# Nanobody replacements at the interface with toxin RelG

Target, toxin RelG: MKYSVEYVPKVIKQLRKMDAQSSRLLLQWINKNIVHCEDPRSSGKALTGNYSGFWRYRVGQFRIITKIEDDKLIILVISIDHRKNIYR

Starting nanobody (VHH), numbered sequentially along the chain: EVQLVESGGGLVQPGGSLRLSCAASGFTVDDHNIGWFRQAPGQEREFVALILGGLDFTDYSDSAKGRFTISRDNAKNTVYLQMNSLKPEDTGVYFCAATSYLRVSIGAEKYKYWGQGTQVTVSS

The two are predicted to dock like this:
């Protein structure tokens, strides 16, 4: 069973506005590690509290927030956050 | 009204090069994720390369990495696959395909629009 990746539109808009080095880093990691993967939870961590039910990956200075929909075999990317901005 | 038309296939010796073209009509290639797939007789369509709509990002299968380059010319509404250092195992029908800019997949079943294919034969 292989997962695909889908994005909410705001994340694609963010990637299009991001500097090329950062967007390439994120997209390379996503395409290598979670596009067409068999186990989306082999890395990353479950989130708790208000984000219960979401899964988070860390890539360099960024956090990728996802919803893993096992019944559809989709990893939905709902947010990309910069790690420094998390403390704001 | 949506069409993808591949061209540029042919017979080439091992070590040779070909450039495939995928001309699109009915949509803008920069607004979709475009992939190249190939199919040898008796086999399923195999992912080769993709380019993301509106992004300067490409990705490749392991067999294509380092030898093939996917690119996009928005003025011509065309996506290209430059294939260098061709091997007999690259022989097959090459298809371009398109899917939503929101969907990133290497699975052929996730692509909505398909061209008719262009034959590439690598033989001495």

All structures and outcomes here reflect a computational prediction of the interface, and none is a laboratory measurement.

## CDR2 against the target's helices

The L55V mutant, in the binder's CDR2, ranks lower than the starting design, which remains the baseline. Leucine lies against target L15 and R16, whereas valine reaches only R16. Binder Y101 also loses contact with target R16, and binder L102 with target I12. The shorter, β-branched side chain probably leaves this helical patch underfilled.

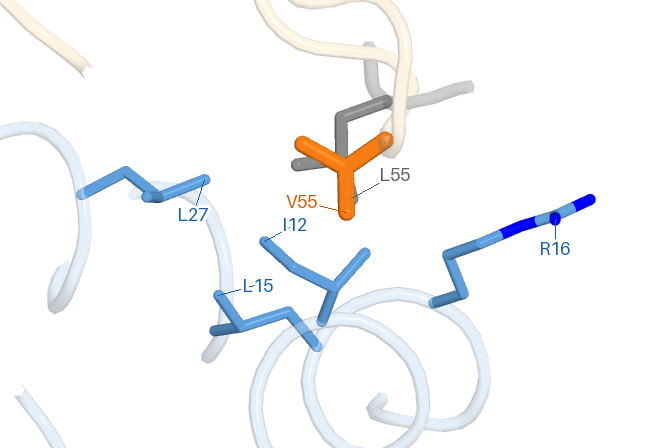
L55V, with the old side chain in gray, the new one in orange and target I12, L15, R16 and L27 in blue. These views use one predicted model apiece and draw its polar contacts as dashes; the text counts only contacts that most of the models share.

F57V, further along CDR2, is strongly disfavored by the calculation. In the baseline, the phenylalanine ring covers target L27, Q28 and N31. With valine the nanobody cannot be placed reliably, which suggests that a small hydrophobic group is no substitute for a broad ring spanning a turn of helix.

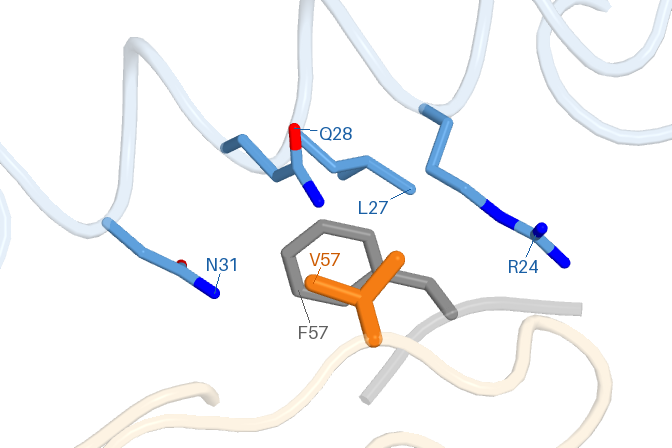
F57V beside target R24, L27, Q28 and N31.

## CDR3 along the target's strand

The CDR3 replacement R103Y gives a much poorer predicted binder. Arginine rests against target E6 and forms a salt bridge with it. The mutant has no dependable modelled complex, and the likely cause is the loss of charge pairing, which neutral tyrosine cannot supply.

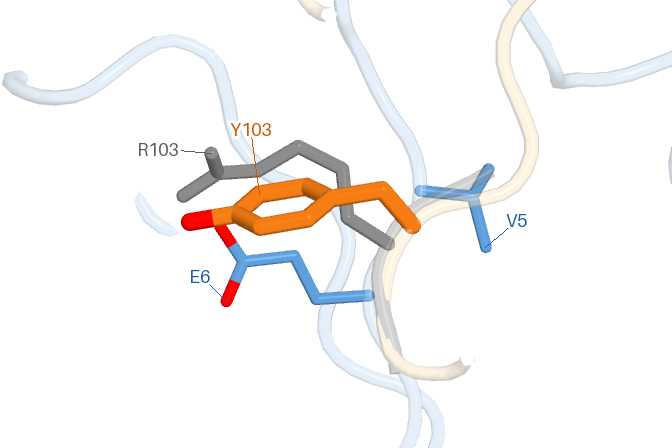
R103Y with target V5 and E6.

V104S, at the next position, scores far below the baseline. Valine makes a backbone-to-backbone hydrogen bond with target V5 while nestling against target Y7 and V35. Serine could in principle keep that bond, yet the calculation settles on no clear binding mode. The nonpolar side chain may help hold this stretch of backbone in register with the target's strand.

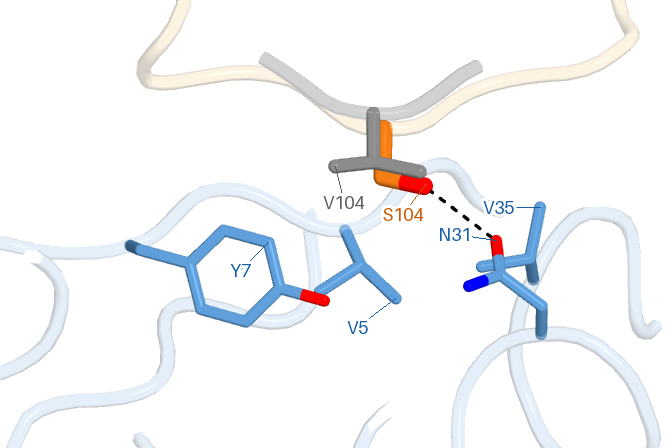
V104S among target V5, Y7, N31 and V35.

## CDR2 around target R16

With L55F, predicted binding is greatly improved, and this mutant becomes the baseline. Phenylalanine keeps leucine's contacts with target L15 and R16 and extends to I12 and L27. The larger ring appears to fill a mostly hydrophobic patch that leucine only partly covers. The gain comes even though binder Y101 loses contact with target R16, and binder V104 with target Y7.

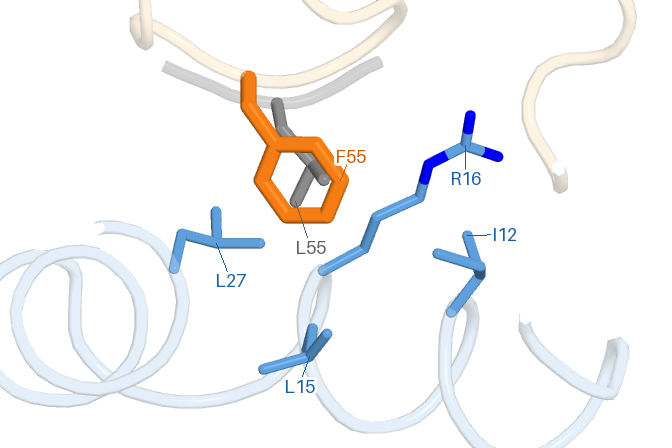
L55F with target I12, L15, R16 and L27.

F55N ranks far lower than this new baseline. It exchanges the ring that touches target I12, L15, R16 and L27 for a small polar amide, and no reliable placement results. Asparagine presumably covers too little of the patch and finds few hydrogen-bond partners among its aliphatic side chains.

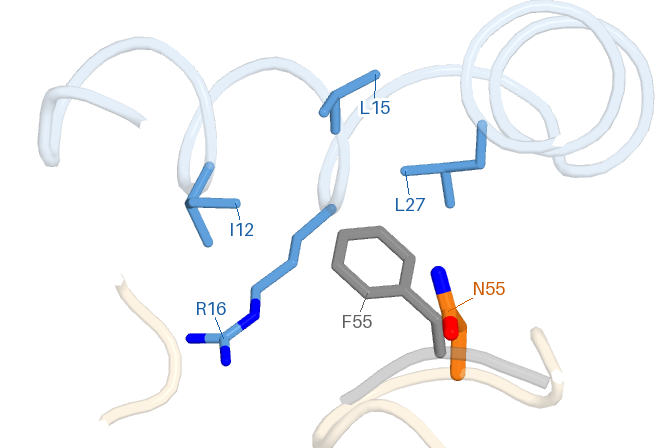
F55N superimposed on the baseline's pose, with target I12, L15, R16 and L27.

The calculation strongly disfavors G53Y, also in CDR2. The glycine backbone hydrogen-bonds to target R16, whereas tyrosine only grazes that residue, and binder L102 no longer lies against target Y7. Glycine can adopt backbone angles that are difficult for other residues, so it may allow the loop shape that this bond requires.

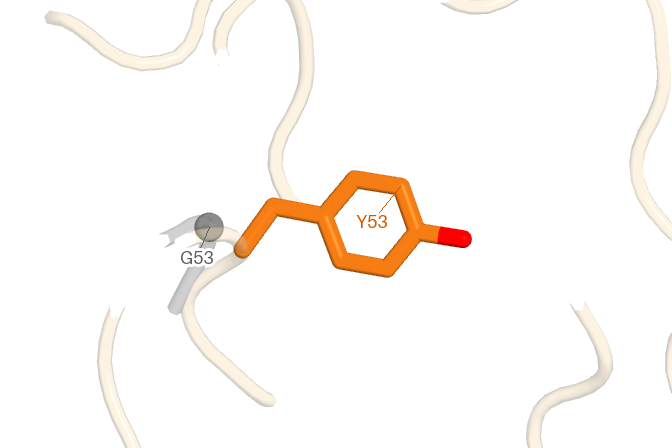
G53Y, with no target residue near enough to be drawn.

## CDR3 and the target's N-terminal segment

L102K, in CDR3, sharply reduces predicted binding. Leucine pairs its backbone with that of target Y7 and sets its side chain among target Y7, P9 and I12. The lysine mutant yields no trustworthy complex, plausibly because it brings a charge into a nonpolar site with nothing to compensate for it.

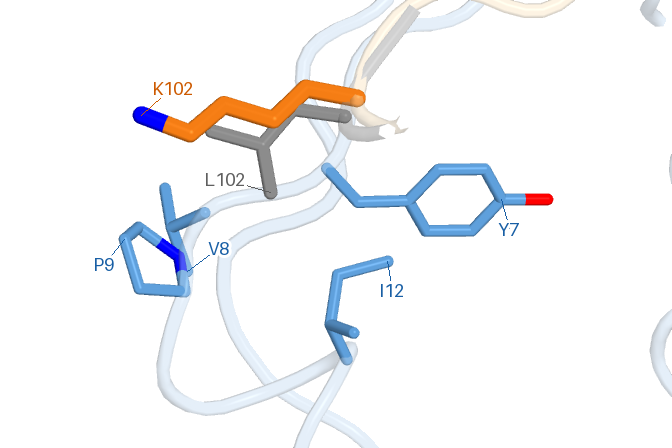
L102K near target Y7, V8, P9 and I12.

K110Y, later in the same loop, scores far below the baseline. Lysine only brushes target S4, K72 and I74. Tyrosine settles against S4, and binder V104 regains its contact with target Y7. These changes do not explain the large drop.

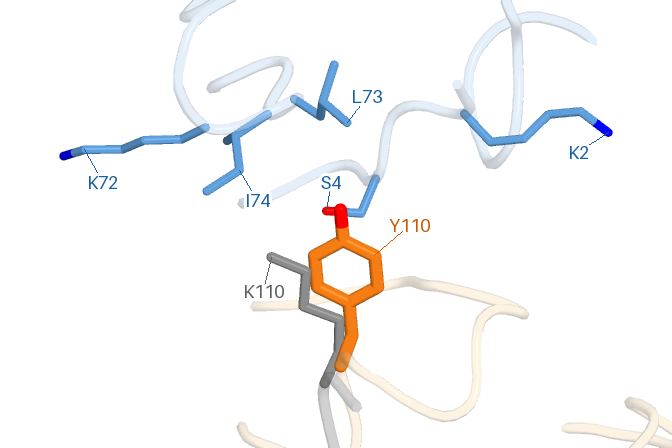
K110Y with target K2, S4, K72, L73 and I74.

The S105N mutant is a much poorer predicted binder. The baseline's serine hydrogen-bonds to target S4, next to the backbone pairing between CDR3 and the target's strand. Asparagine is also polar, but it leaves the nanobody's position uncertain. Its longer side chain may not fit the spacing that suits a small hydroxyl.

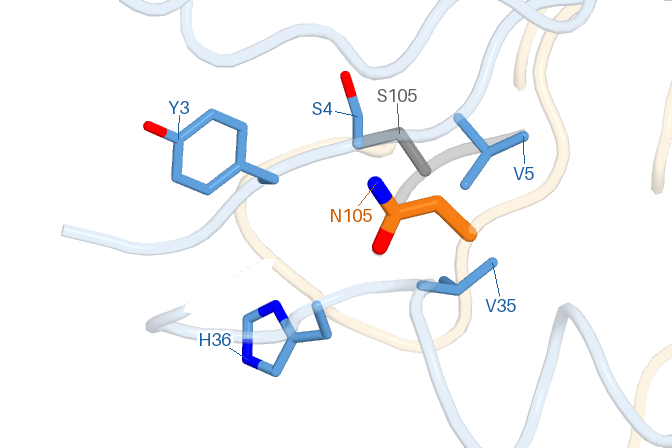
S105N among target Y3, S4, V5, V35 and H36.

G107N, also in CDR3, ranks higher and joins L55F in the baseline. Glycine has no consistent contact with the target, while asparagine forms a hydrogen bond to the backbone of target K2. The amide seems to add an anchor near the target's N-terminus without costing an existing interaction.

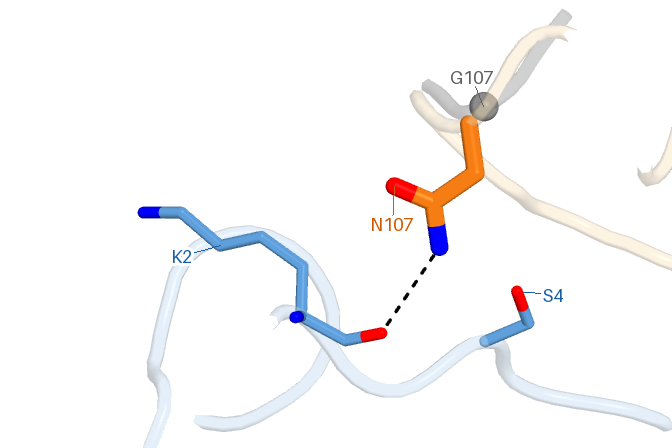
G107N beside target K2 and S4.

K110F leaves predicted binding essentially unchanged and is not carried forward. In the current baseline, lysine lies against target S4 and hydrogen-bonds to the backbone of target K72. Phenylalanine gives up that bond and contacts target S4, L73 and I74. Nearby, binder V104 gains a backbone hydrogen bond to target S4, while binder S105 trades its bond to S4 for simple contact. Packing is lost between binder D59 and target N31, and between binder R103 and target E6. The gains and losses may cancel. Ring size alone is therefore unlikely to explain the K110Y result, although that mutant has a different baseline.

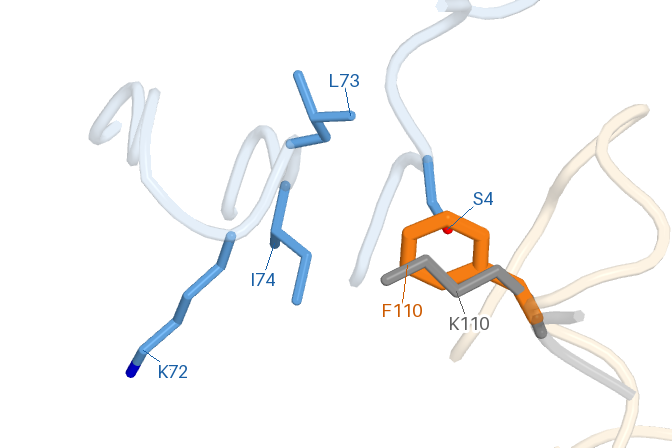
K110F with target S4, K72, L73 and I74.

## The helical face and the strand surface around target S4

F55D, in CDR2, is heavily disfavored by the calculation. The ring contacts with target I12, L15, R16 and L27 give way to a complex that cannot be modelled with confidence. Although aspartate might pair with R16, it is short and would be costly to bury among the hydrophobic neighbors. Together with valine, leucine and asparagine at this position, it points to a need for nonpolar bulk.

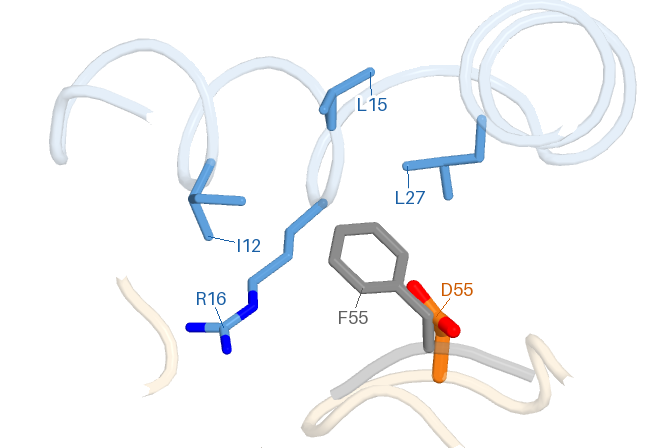
F55D superimposed on the baseline's pose, with target I12, L15, R16 and L27.

Predicted binding is reduced by the CDR2 replacement D59G. Aspartate lies against target N31 and H36 and hydrogen-bonds to each. Glycine retains only a glancing contact with N31, and binder I106 loses its contact with target K2. The carboxylate probably helps secure CDR2 to this polar part of the helical surface.

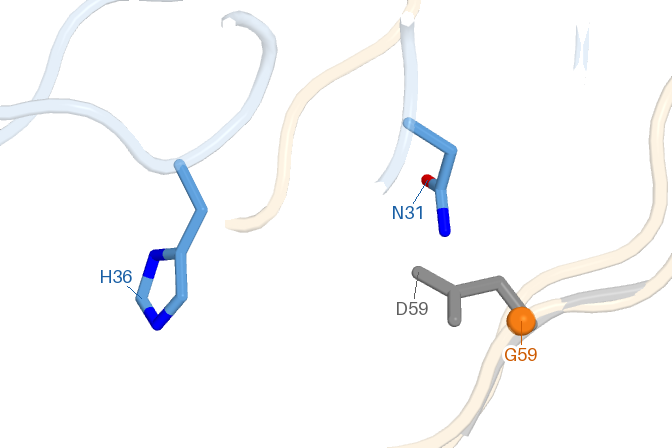
D59G with target N31 and H36.

K110S, in CDR3, ranks about level with the baseline, so lysine stays. Serine hydrogen-bonds to target S4 but lacks lysine's bond to the backbone of target K72. Binder V104 and S105 gain packing against target Y7 and S4, respectively, while binder R103 loses its packing against target E6. Neither the length nor the charge of lysine appears essential here.

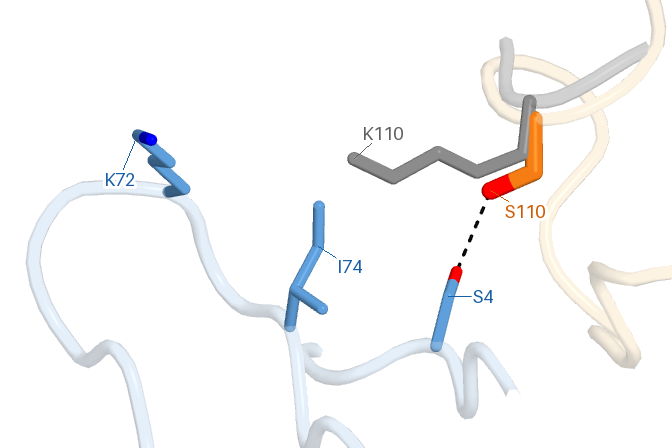
K110S near target S4, K72 and I74.

The calculation is largely indifferent to D56E in CDR2, and the baseline keeps aspartate. The aspartate's backbone hydrogen-bonds to target R24, whereas glutamate makes no persistent contact with the target. That bond seems to contribute little, at least when the negative charge is preserved.

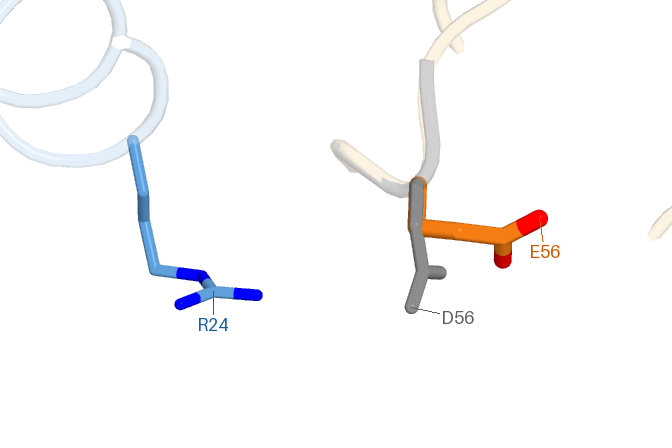
D56E beside target R24.

K110R scores about the same as the baseline and is not adopted. Arginine keeps lysine's contacts with target S4 and the K72 backbone, adds hydrogen bonds to target S4 and the L73 backbone, and touches target I74. Across the interface, binder G53 loses its backbone bond to target R16. That loss may offset the additions, or contacts at this position may simply carry little weight.

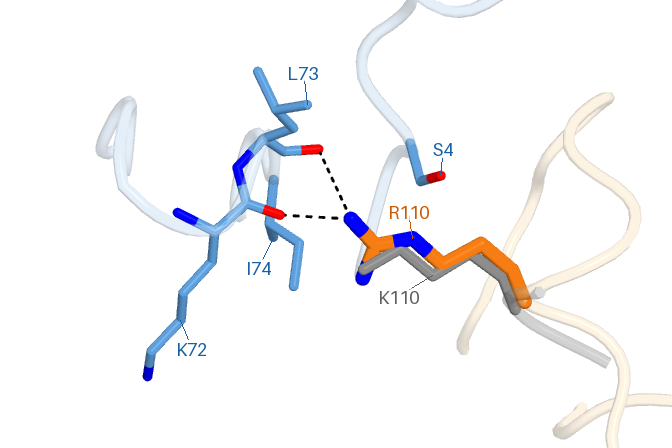
K110R with target S4, K72, L73 and I74.

## The interface as a whole

The best design overall is L55F+G107N, which ranks far higher than the starting nanobody and has a confidently predicted interface.

Its sequence is: EVQLVESGGGLVQPGGSLRLSCAASGFTVDDHNIGWFRQAPGQEREFVALILGGFDFTDYSDSAKGRFTISRDNAKNTVYLQMNSLKPEDTGVYFCAATSYLRVSINAEKYKYWGQGTQVTVSS

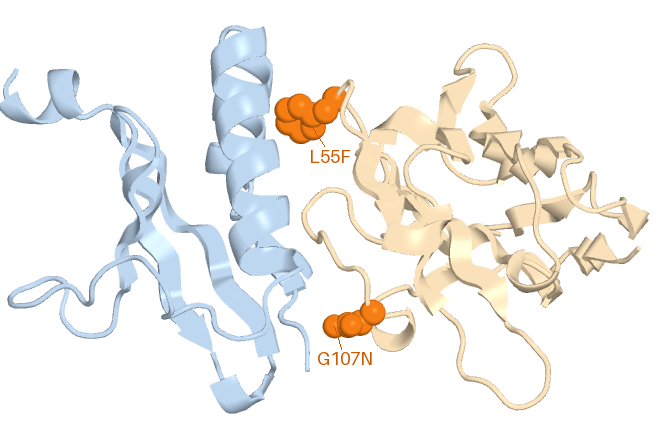
The whole complex, with the target in pale blue, the binder in pale orange and the side chains introduced by L55F+G107N as orange spheres.

On the helices of RelG, the predictions favor aromatic CDR2 side chains supported by polar contacts. Phenylalanine at binder position 55 gives the largest improvement, spanning target I12, L15, R16 and L27, while binder F57 covers target L27, Q28 and N31. Around these rings, the calculation prefers glycine at binder position 53, whose backbone bonds to target R16, and aspartate at position 59, which bonds to target N31 and H36.

Along the target's strand, the predictions favor a CDR3 that pairs its backbone with target V5 and Y7 and matches each side chain to its surroundings. On the binder, this means nonpolar L102 and V104, a positive R103 opposite target E6, a small hydroxyl at S105 for target S4, and an amide at N107 for the backbone of target K2.

Binder position 56 tolerates glutamate, and position 110 tolerates phenylalanine, serine or arginine, all without predicted gain, so extra contacts alone do not imply a better design. The predictions argue against smaller side chains at binder positions 55, 57 and 59, polar or charged groups at 55, 102 and 104, loss of the charge at 103, and added bulk at 53 and 105. Tyrosine at 110 is also disfavored, although that result comes only from a baseline without N107.